Mutations in a minibinder against a pithovirus DUF2493 protein

The target was the DUF2493 domain-containing protein from pithoviruses.

Target sequence: MSRVLVCGDRNWSDRKFLEDYLDKINIDTLIQGDCSGADIMAKDYAERKKIACLSFPALWNEYGNRAGPIRNALMLEEGKPDFVVAFHDDMENSKGSKDMKNKAKKAGLPVVVASHERIYLA

Starting binder sequence: MELIKIVEFDPGSKEMLEFIRKEVKDPIILKIVISQLPIVMGGLPLEFEDDGKAFILRVNKKGKLRIIIFKLN

In silico complex, binder last:
Amino acid sequence: MSRVLVCGDRNWSDRKFLEDYLDKINIDTLIQGDCSGADIMAKDYAERKKIACLSFPALWNEYGNRAGPIRNALMLEEGKPDFVVAFHDDMENSKGSKDMKNKAKKAGLPVVVASHERIYLA
Amino acid sequence: MELIKIVEFDPGSKEMLEFIRKEVKDPIILKIVISQLPIVMGGLPLEFEDDGKAFILRVNKKGKLRIIIFKLN
């Protein structure tokens, strides 16, 4: 469990919570989609800790509104994570986080939702 | 859901790990659960489902790791 895909709330603001979580798991490679919030915080964390980091920005000019889902598929296919963690306090109301969850589950990958009150497997 | 079992262990004990390995049937879920134990020991509950059961792992006020298991309907 050493290749970790980080996603979550694009408005995630609690850097300490995210970094405390990441400090407690084994990470050889961090994979993130270059979104605001959880993704950028995880990227900053990996840079400071000298952890290998793969960034997958969405190619909006090429794919329009399909760029997000295409980027999410590439993160799984080329990033090859061992599991996904989504930092989110209200995952049920997040359309963007649902796409990654659905794809990861279809691929047989565990999806952890890390919220301030609990962590759970989606 | 119907409560099946509540057990408590010293966090990180051999007995805790043996219990988790016996009760969690899906090897992928087992690997992820074990990887998350340090977060649970830090005070954040973990919830998951496996083999028709729901599990809650949390550290109680006495510092014991409590595992609560329900049968899913």
């Amino acid at each position: 469990m050493s290749r970790v895909l980080v996603c979550g709330d694009r408005n995630w603001s609690d850097r300490k919570f995210l970094e405390d979580y990441l400090d407690k798991i084994n990470i050889d490679t961090l994979i993130q989609g270059d979104c605001s919030g959880a993704d950028i915080m995880a990227k900053d964390y990996a840079e400071r800790k000298k952890i290998a980091c793969l960034s997958f920005p969405a190619l909006w000019n090429e794919y329009g509104n399909r760029a997000g889902p295409i980027r999410n598929a590439l993160m799984l296919e080329e990033g090859k994570p061992d599991f996904v963690v989504a930092f989110h306090d209200d995952m049920e109301n997040s359309k963007g986080s649902k796409d990654m969850k659905n794809k990861a589950k279809k691929a047989g990958l565990p999806v952890v939702v890390a919220s301030h009150e609990r962590i759970y497997l989606a | 859901m119907e409560l099946i079992k509540i057990v408590e262990f010293d966090p990180g004990s051999k007995e805790m790990l043996e219990f988790i390995r016996k009760e969690v049937k899906d090897p992928i879920i087992l690997k992820i659960v074990i990887s998350q134990l340090p977060i649970v020991m830090g005070g954040l509950p973990l919830e998951f489902e496996d083999d028709g059961k729901a599990f809650i792992l949390r550290v109680n006020k006495k510092g014991k790791l409590r595992i609560i298991i329900f049968k899913l309907n």

All structures and binding changes described here were predicted by computation, and none was observed experimentally.

Round 1. S35I likely made the binder tighter than the starting sequence. In the binder's second helix, serine had only grazed target M1 and I25, whereas isoleucine packed against target I25 and F83. Binder P38 also gained contact with target K24, while binder I32 lost target M1. The larger nonpolar side chain presumably covered a hydrophobic patch that serine had left open. This variant became the parent sequence.

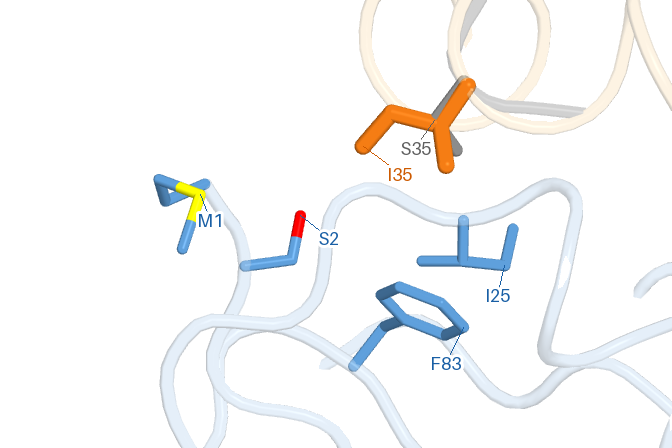
S35I, with the old side chain in gray, the new one in orange, and target M1, S2, I25 and F83 in blue. Here and below, any dashes link polar atoms that lie close in one sampled model; the text goes by what most predictions agree on, which may be fewer bonds.

Round 2. Compared with the parent sequence, the binder carrying L46W showed a large loss of predicted affinity. Leucine, in the binder's second strand, had rested against target I119, but the variant could not be placed reliably on the target. The indole ring may have been too bulky for this site.

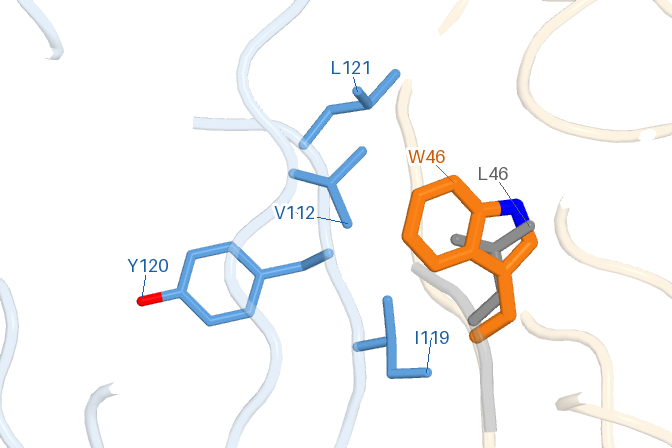
L46W beside target V112, I119, Y120 and L121.

Round 3. With Q36L and I39H, both in the second helix, modelled association was strongly disfavored relative to the parent sequence. Binder Q36 had hydrogen-bonded to target Y21 and packed against Y21, V112 and I119; leucine retained only V112. Histidine kept the partners of binder I39 and added a hydrogen bond to the target Y21 backbone, while binder L44 exchanged target R118 for Y21. Either losing the amide or introducing a polar ring could have been costly.

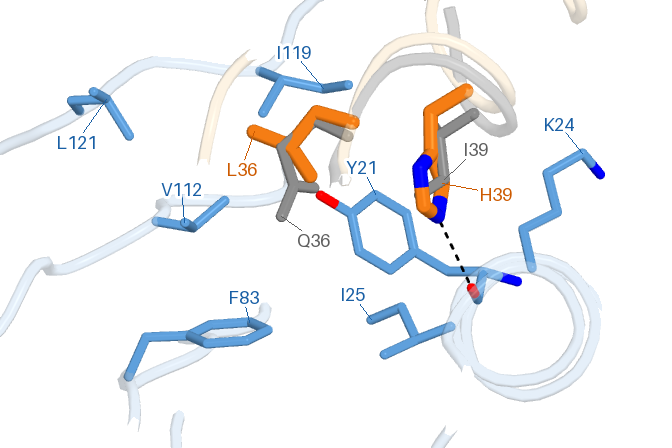
Q36L and I39H with target Y21, K24, I25, V112 and I119.

Round 4. Modelling D10P suggested essentially unchanged binding. Neither aspartate nor proline made a lasting contact with the target from this binder loop, which was consistent with the neutral result. The mutation was not carried forward.

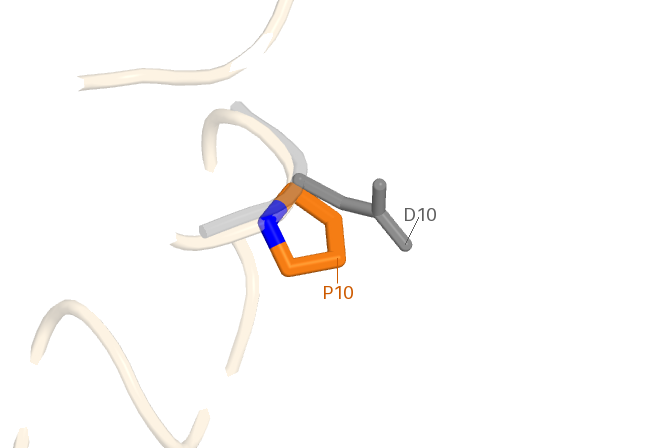
D10P, with no target residue near enough to be drawn.

Round 5. P45Y likely made the binder much looser than the parent sequence. Tyrosine preserved this loop residue's packing against target R118 and its backbone hydrogen bond with I119. However, binder L44 lost target R118 and I119, and binder Q36 lost its packing against target Y21. The rigid proline ring may have held the loop in a shape that seated neighboring side chains.

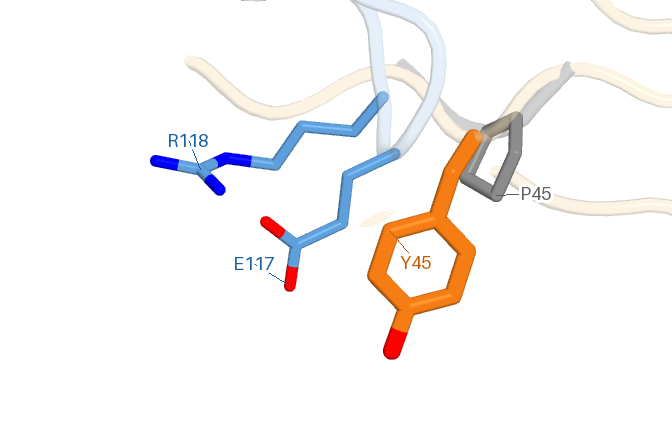
P45Y beside target E117 and R118.

Round 6. Against the parent sequence, the binder carrying L44Q showed a steep fall in computed affinity. The loop leucine had lain against target F17, R118 and I119, and with glutamine no dependable complex emerged. A polar amide was probably a poor partner for this largely nonpolar surface.

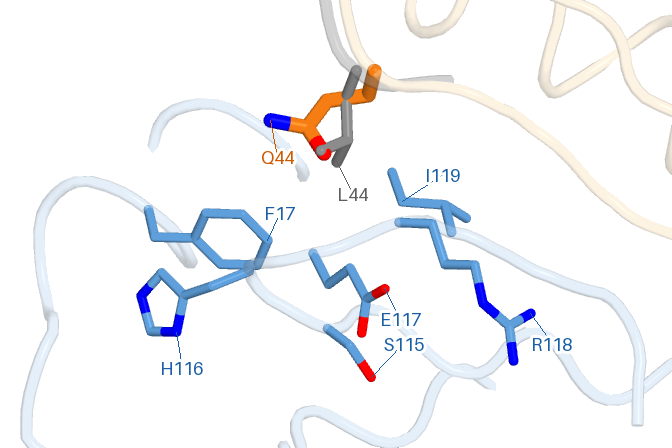
L44Q with target F17, E117, R118 and I119.

Round 7. For the binder carrying I32W and Q36A, predicted association was heavily disfavored relative to the parent sequence. Binder I32 had nestled among target F83, P110, V112 and L121, where tryptophan may not have fitted. Alanine, in turn, could not supply glutamine's hydrogen bond to target Y21. The variant's placement was uncertain, and the two effects could not be separated.

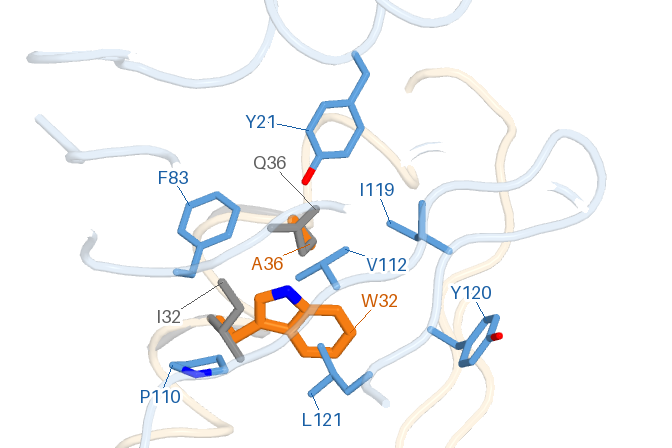
I32W and Q36A laid onto the parent's pose, with target Y21, F83, P110, V112 and L121.

Round 8. Calculations on I35V with E47K suggested far poorer binding, and yielded no trustworthy bound arrangement. Valine shortened the side chain that had reached target I25 and F83. Binder E47, in the second strand, had formed a salt bridge with target R118, so lysine would have set like charges side by side. Repulsion was a plausible cause, although reduced packing may have contributed.

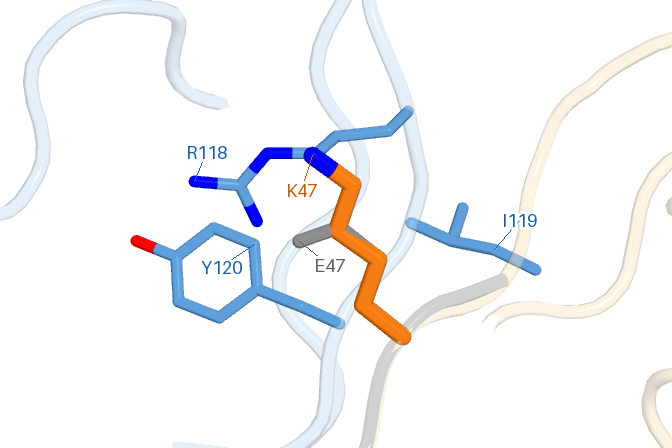
E47K laid onto the parent's pose, with target R118, I119 and Y120.

Round 9. P38A and E47M together likely gave a much looser binder than the parent sequence. Alanine still touched target K24, as proline had. Methionine kept the packing against target R118 and the backbone hydrogen bonds with I119 and L121, but could not form the salt bridge. That loss was the visible difference, though replacing a helix proline may also have mattered.

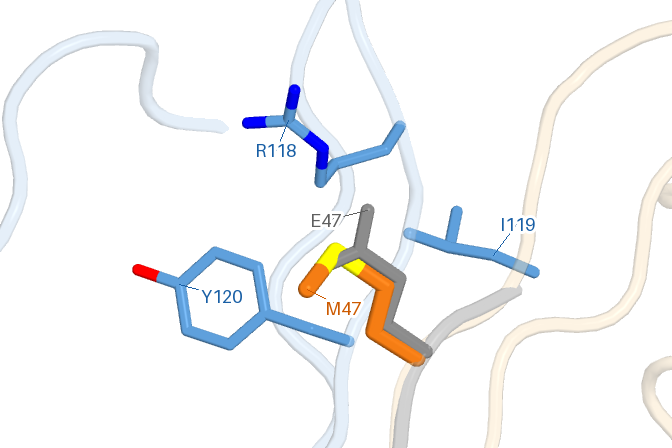
E47M beside target R118, I119 and Y120.

Round 10. Compared with the parent sequence, the binder carrying I32Y and I39L showed a large loss of expected affinity. Binder I32 had occupied the nonpolar patch around target F83 and V112, and binder I39 had met target Y21, K24, I25 and I119. No well-defined complex remained, so crowding by the aromatic ring and a mismatch in leucine's branching were only possibilities.

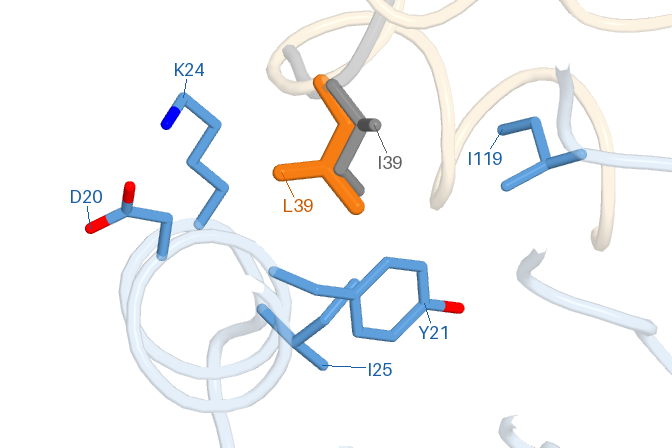
I39L laid onto the parent's pose, with target Y21, K24, I25 and I119.

Round 11. With L44F and L46V, computed association was strongly disfavored relative to the parent sequence. Both leucines had touched target I119, with binder L44 also reaching target F17 and R118, but the variant's contacts could not be assigned reliably. Since both replacements were hydrophobic, side-chain shape apparently mattered at one or both positions.

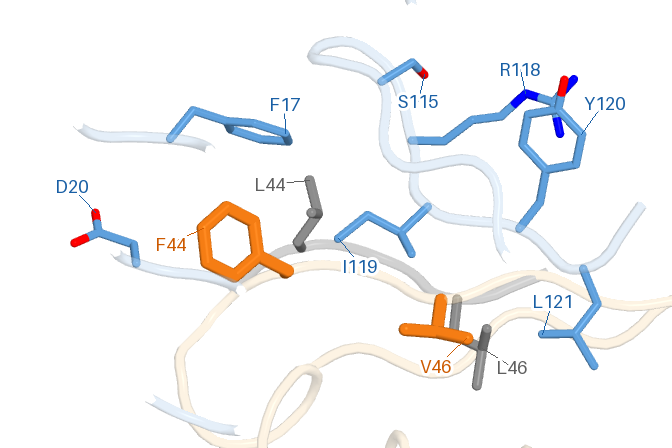
L44F and L46V with target F17, R118, I119 and L121.

Round 12. Modelling I35T with P38Q suggested much poorer binding. Threonine still met target I25 and F83, and glutamine still met target K24, so the contacts did not explain the decline. A hydroxyl against a nonpolar patch could have carried a desolvation cost, and removing proline could have altered the helix.

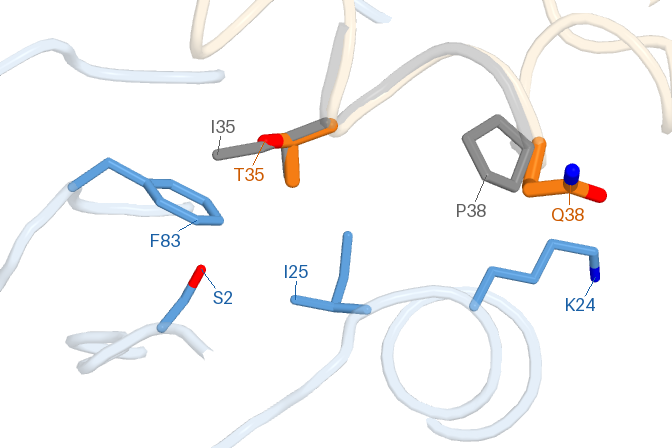
I35T and P38Q with target S2, K24, I25 and F83.

Round 13. Q36L and I39M likely left the binder far looser than the parent sequence, with no convincing placement on the target. Leucine again removed the amide that had bonded to target Y21, while methionine put a longer chain at the position facing target Y21, K24, I25 and I119. This round alone could not apportion the loss.

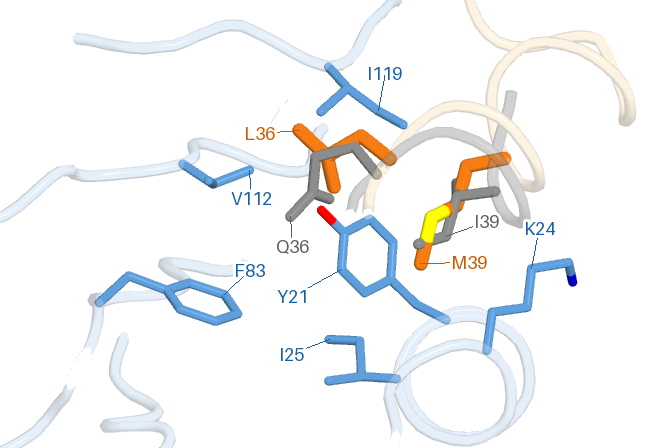
Q36L and I39M with target Y21, K24, I25, V112 and I119.

Round 14. Relative to the parent sequence, the binder carrying I32G showed a loss of predicted affinity. Isoleucine had engaged target F83, P110, V112 and L121, whereas glycine merely brushed P110 and L121. Binder I28 gained target G108 and L109, binder K31 hydrogen-bonded to the target D82 backbone, and binder P38 lost target K24. The new contacts apparently did not compensate for the vacated hydrophobic site.

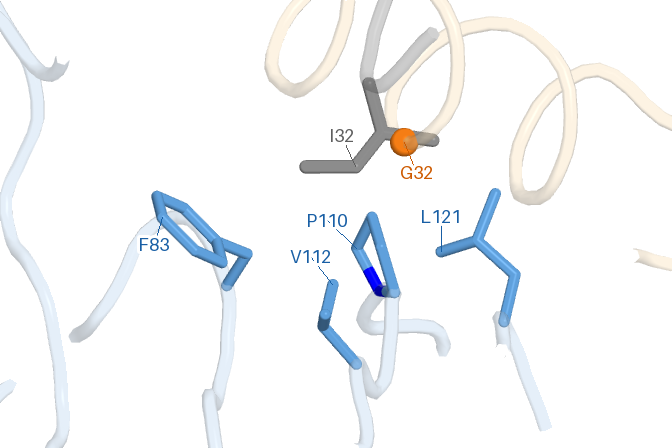
I32G among target F83, P110, V112 and L121.

Round 15. For the binder carrying I39M alone, modelled association was strongly disfavored relative to the parent sequence. Methionine touched target Y21, K24, I25 and I119 just as isoleucine had, so the contacts offered no explanation. A long, flexible chain may have fitted less comfortably or cost more to immobilize. The mutation thus sufficed for a large predicted loss without Q36L.

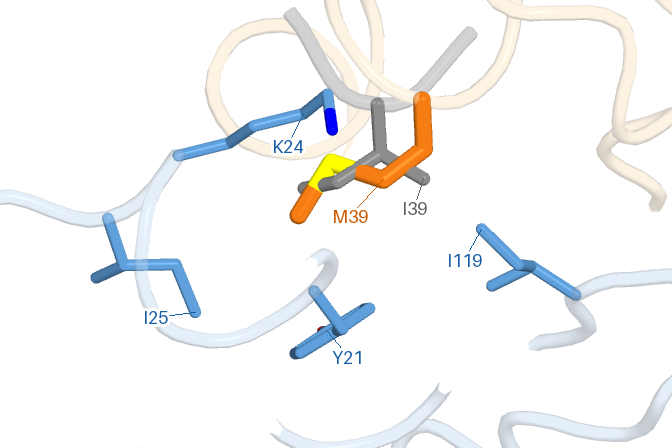
I39M beside target Y21, K24, I25 and I119.

Round 16. Calculations on I39V with R58K suggested better binding. Valine kept target Y21, K24 and I119 but no longer reached I25, and binder P38 drew back from target K24. Position 58, in the binder's third strand, had no persistent target contact as arginine or lysine. A compact, beta-branched residue may have suited position 39, but neither mutation was tested alone. Both entered the parent sequence.

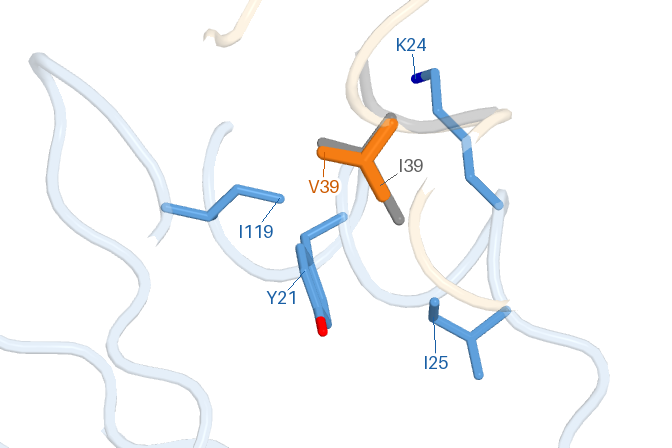
I39V beside target Y21, K24, I25 and I119.

Round 17. E47Q likely made the binder looser than the new parent sequence. Glutamine retained the packing against target R118 and the backbone bonds with I119 and L121, but replaced the salt bridge to R118 with a hydrogen bond. Because the two side chains are nearly alike in shape, the result pointed to the value of the negative charge itself.

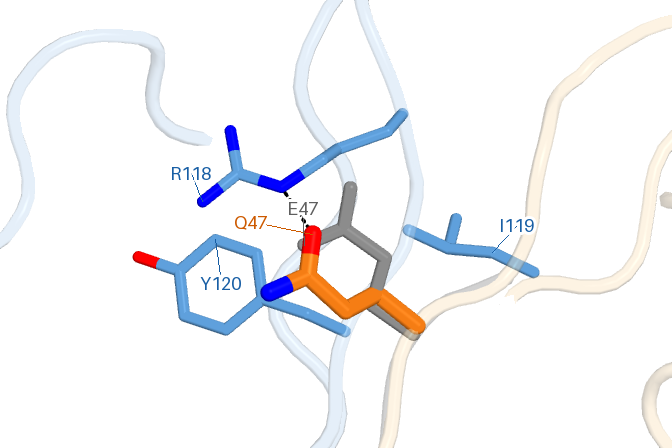
E47Q beside target R118, I119 and Y120.

Round 18. Compared with the parent sequence, the binder carrying P38T and L44I showed a large drop in computed affinity. Threonine hydrogen-bonded to the backbone of target K24, a residue that proline had scarcely reached. Isoleucine kept target F17, R118 and I119 but lost E117, which leucine had touched in this parent. Altered branching in the loop or the loss of proline may have outweighed the added bond.

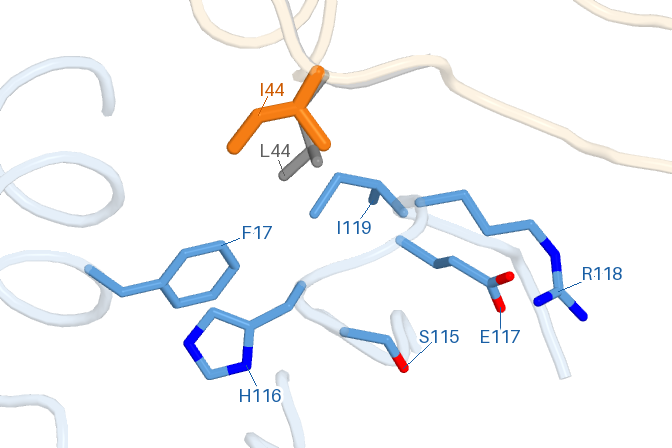
L44I with target F17, E117, R118 and I119.

Round 19. For the binder carrying E18D and I56T, predicted association was favored over the parent sequence. Binder position 18 lay in the first helix and position 56 in the third strand. Neither touched the target consistently before or after mutation, so the contacts left the gain unexplained. Both mutations were kept.

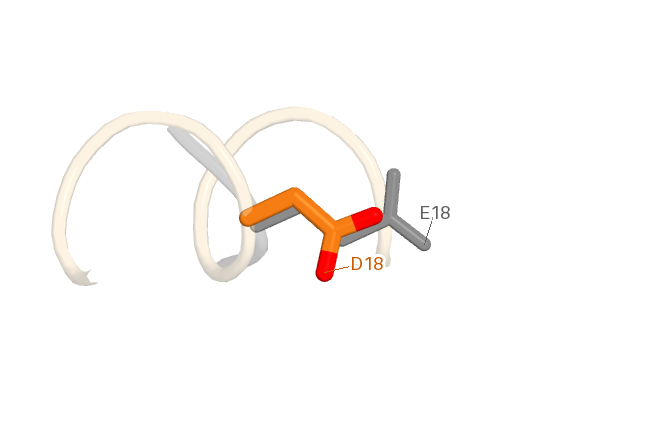
E18D, with no target residue near enough to be drawn.

The best design came from round 19 and carried E18D, S35I, I39V, I56T and R58K. It was predicted to bind far better than the starting sequence, with a confidently modelled interface.

Final binder sequence: MELIKIVEFDPGSKEMLDFIRKEVKDPIILKIVIIQLPVVMGGLPLEFEDDGKAFTLKVNKKGKLRIIIFKLN

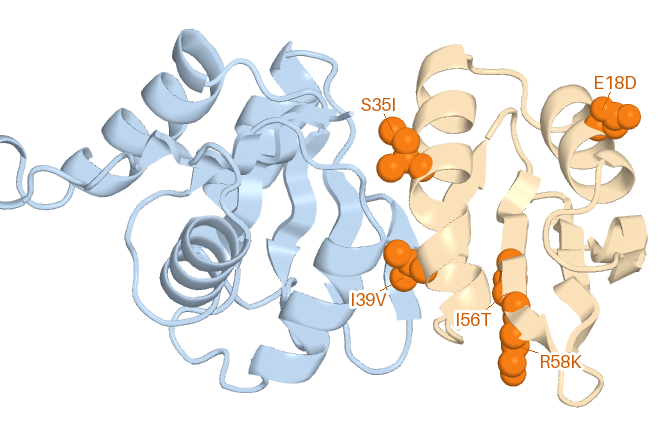
The whole final complex, with the target in pale blue, the binder in pale orange, and side chains that differ from the start as orange spheres.

The predictions favored a binder that met this target with a mostly hydrophobic helix face and an adjoining loop and strand. On the helix, they favored isoleucine at position 32 against target F83, P110, V112 and L121, and isoleucine at 35 against target I25 and F83, the only gain traced to a single mutation. Position 39 did best with a compact, beta-branched side chain. Binder Q36, which hydrogen-bonded to target Y21, and binder P38 appeared worth retaining, although both were replaced only in paired mutations.

In the loop and strand, the predictions favored leucines at 44 and 46 against target I119, proline at 45, and a negative charge at 47 opposite target R118, along with backbone hydrogen bonds to target I119 and L121. Binder I28 and F48 covered target P110 and L121, respectively, but were never varied. The changes disfavored on their own were removing the side chain at 32, methionine at 39, a polar amide at 44, aromatic bulk at 45 or 46, and neutralizing 47. Paired mutations also cautioned, less directly, against aromatic rings at 32 and smaller or more polar residues at 35.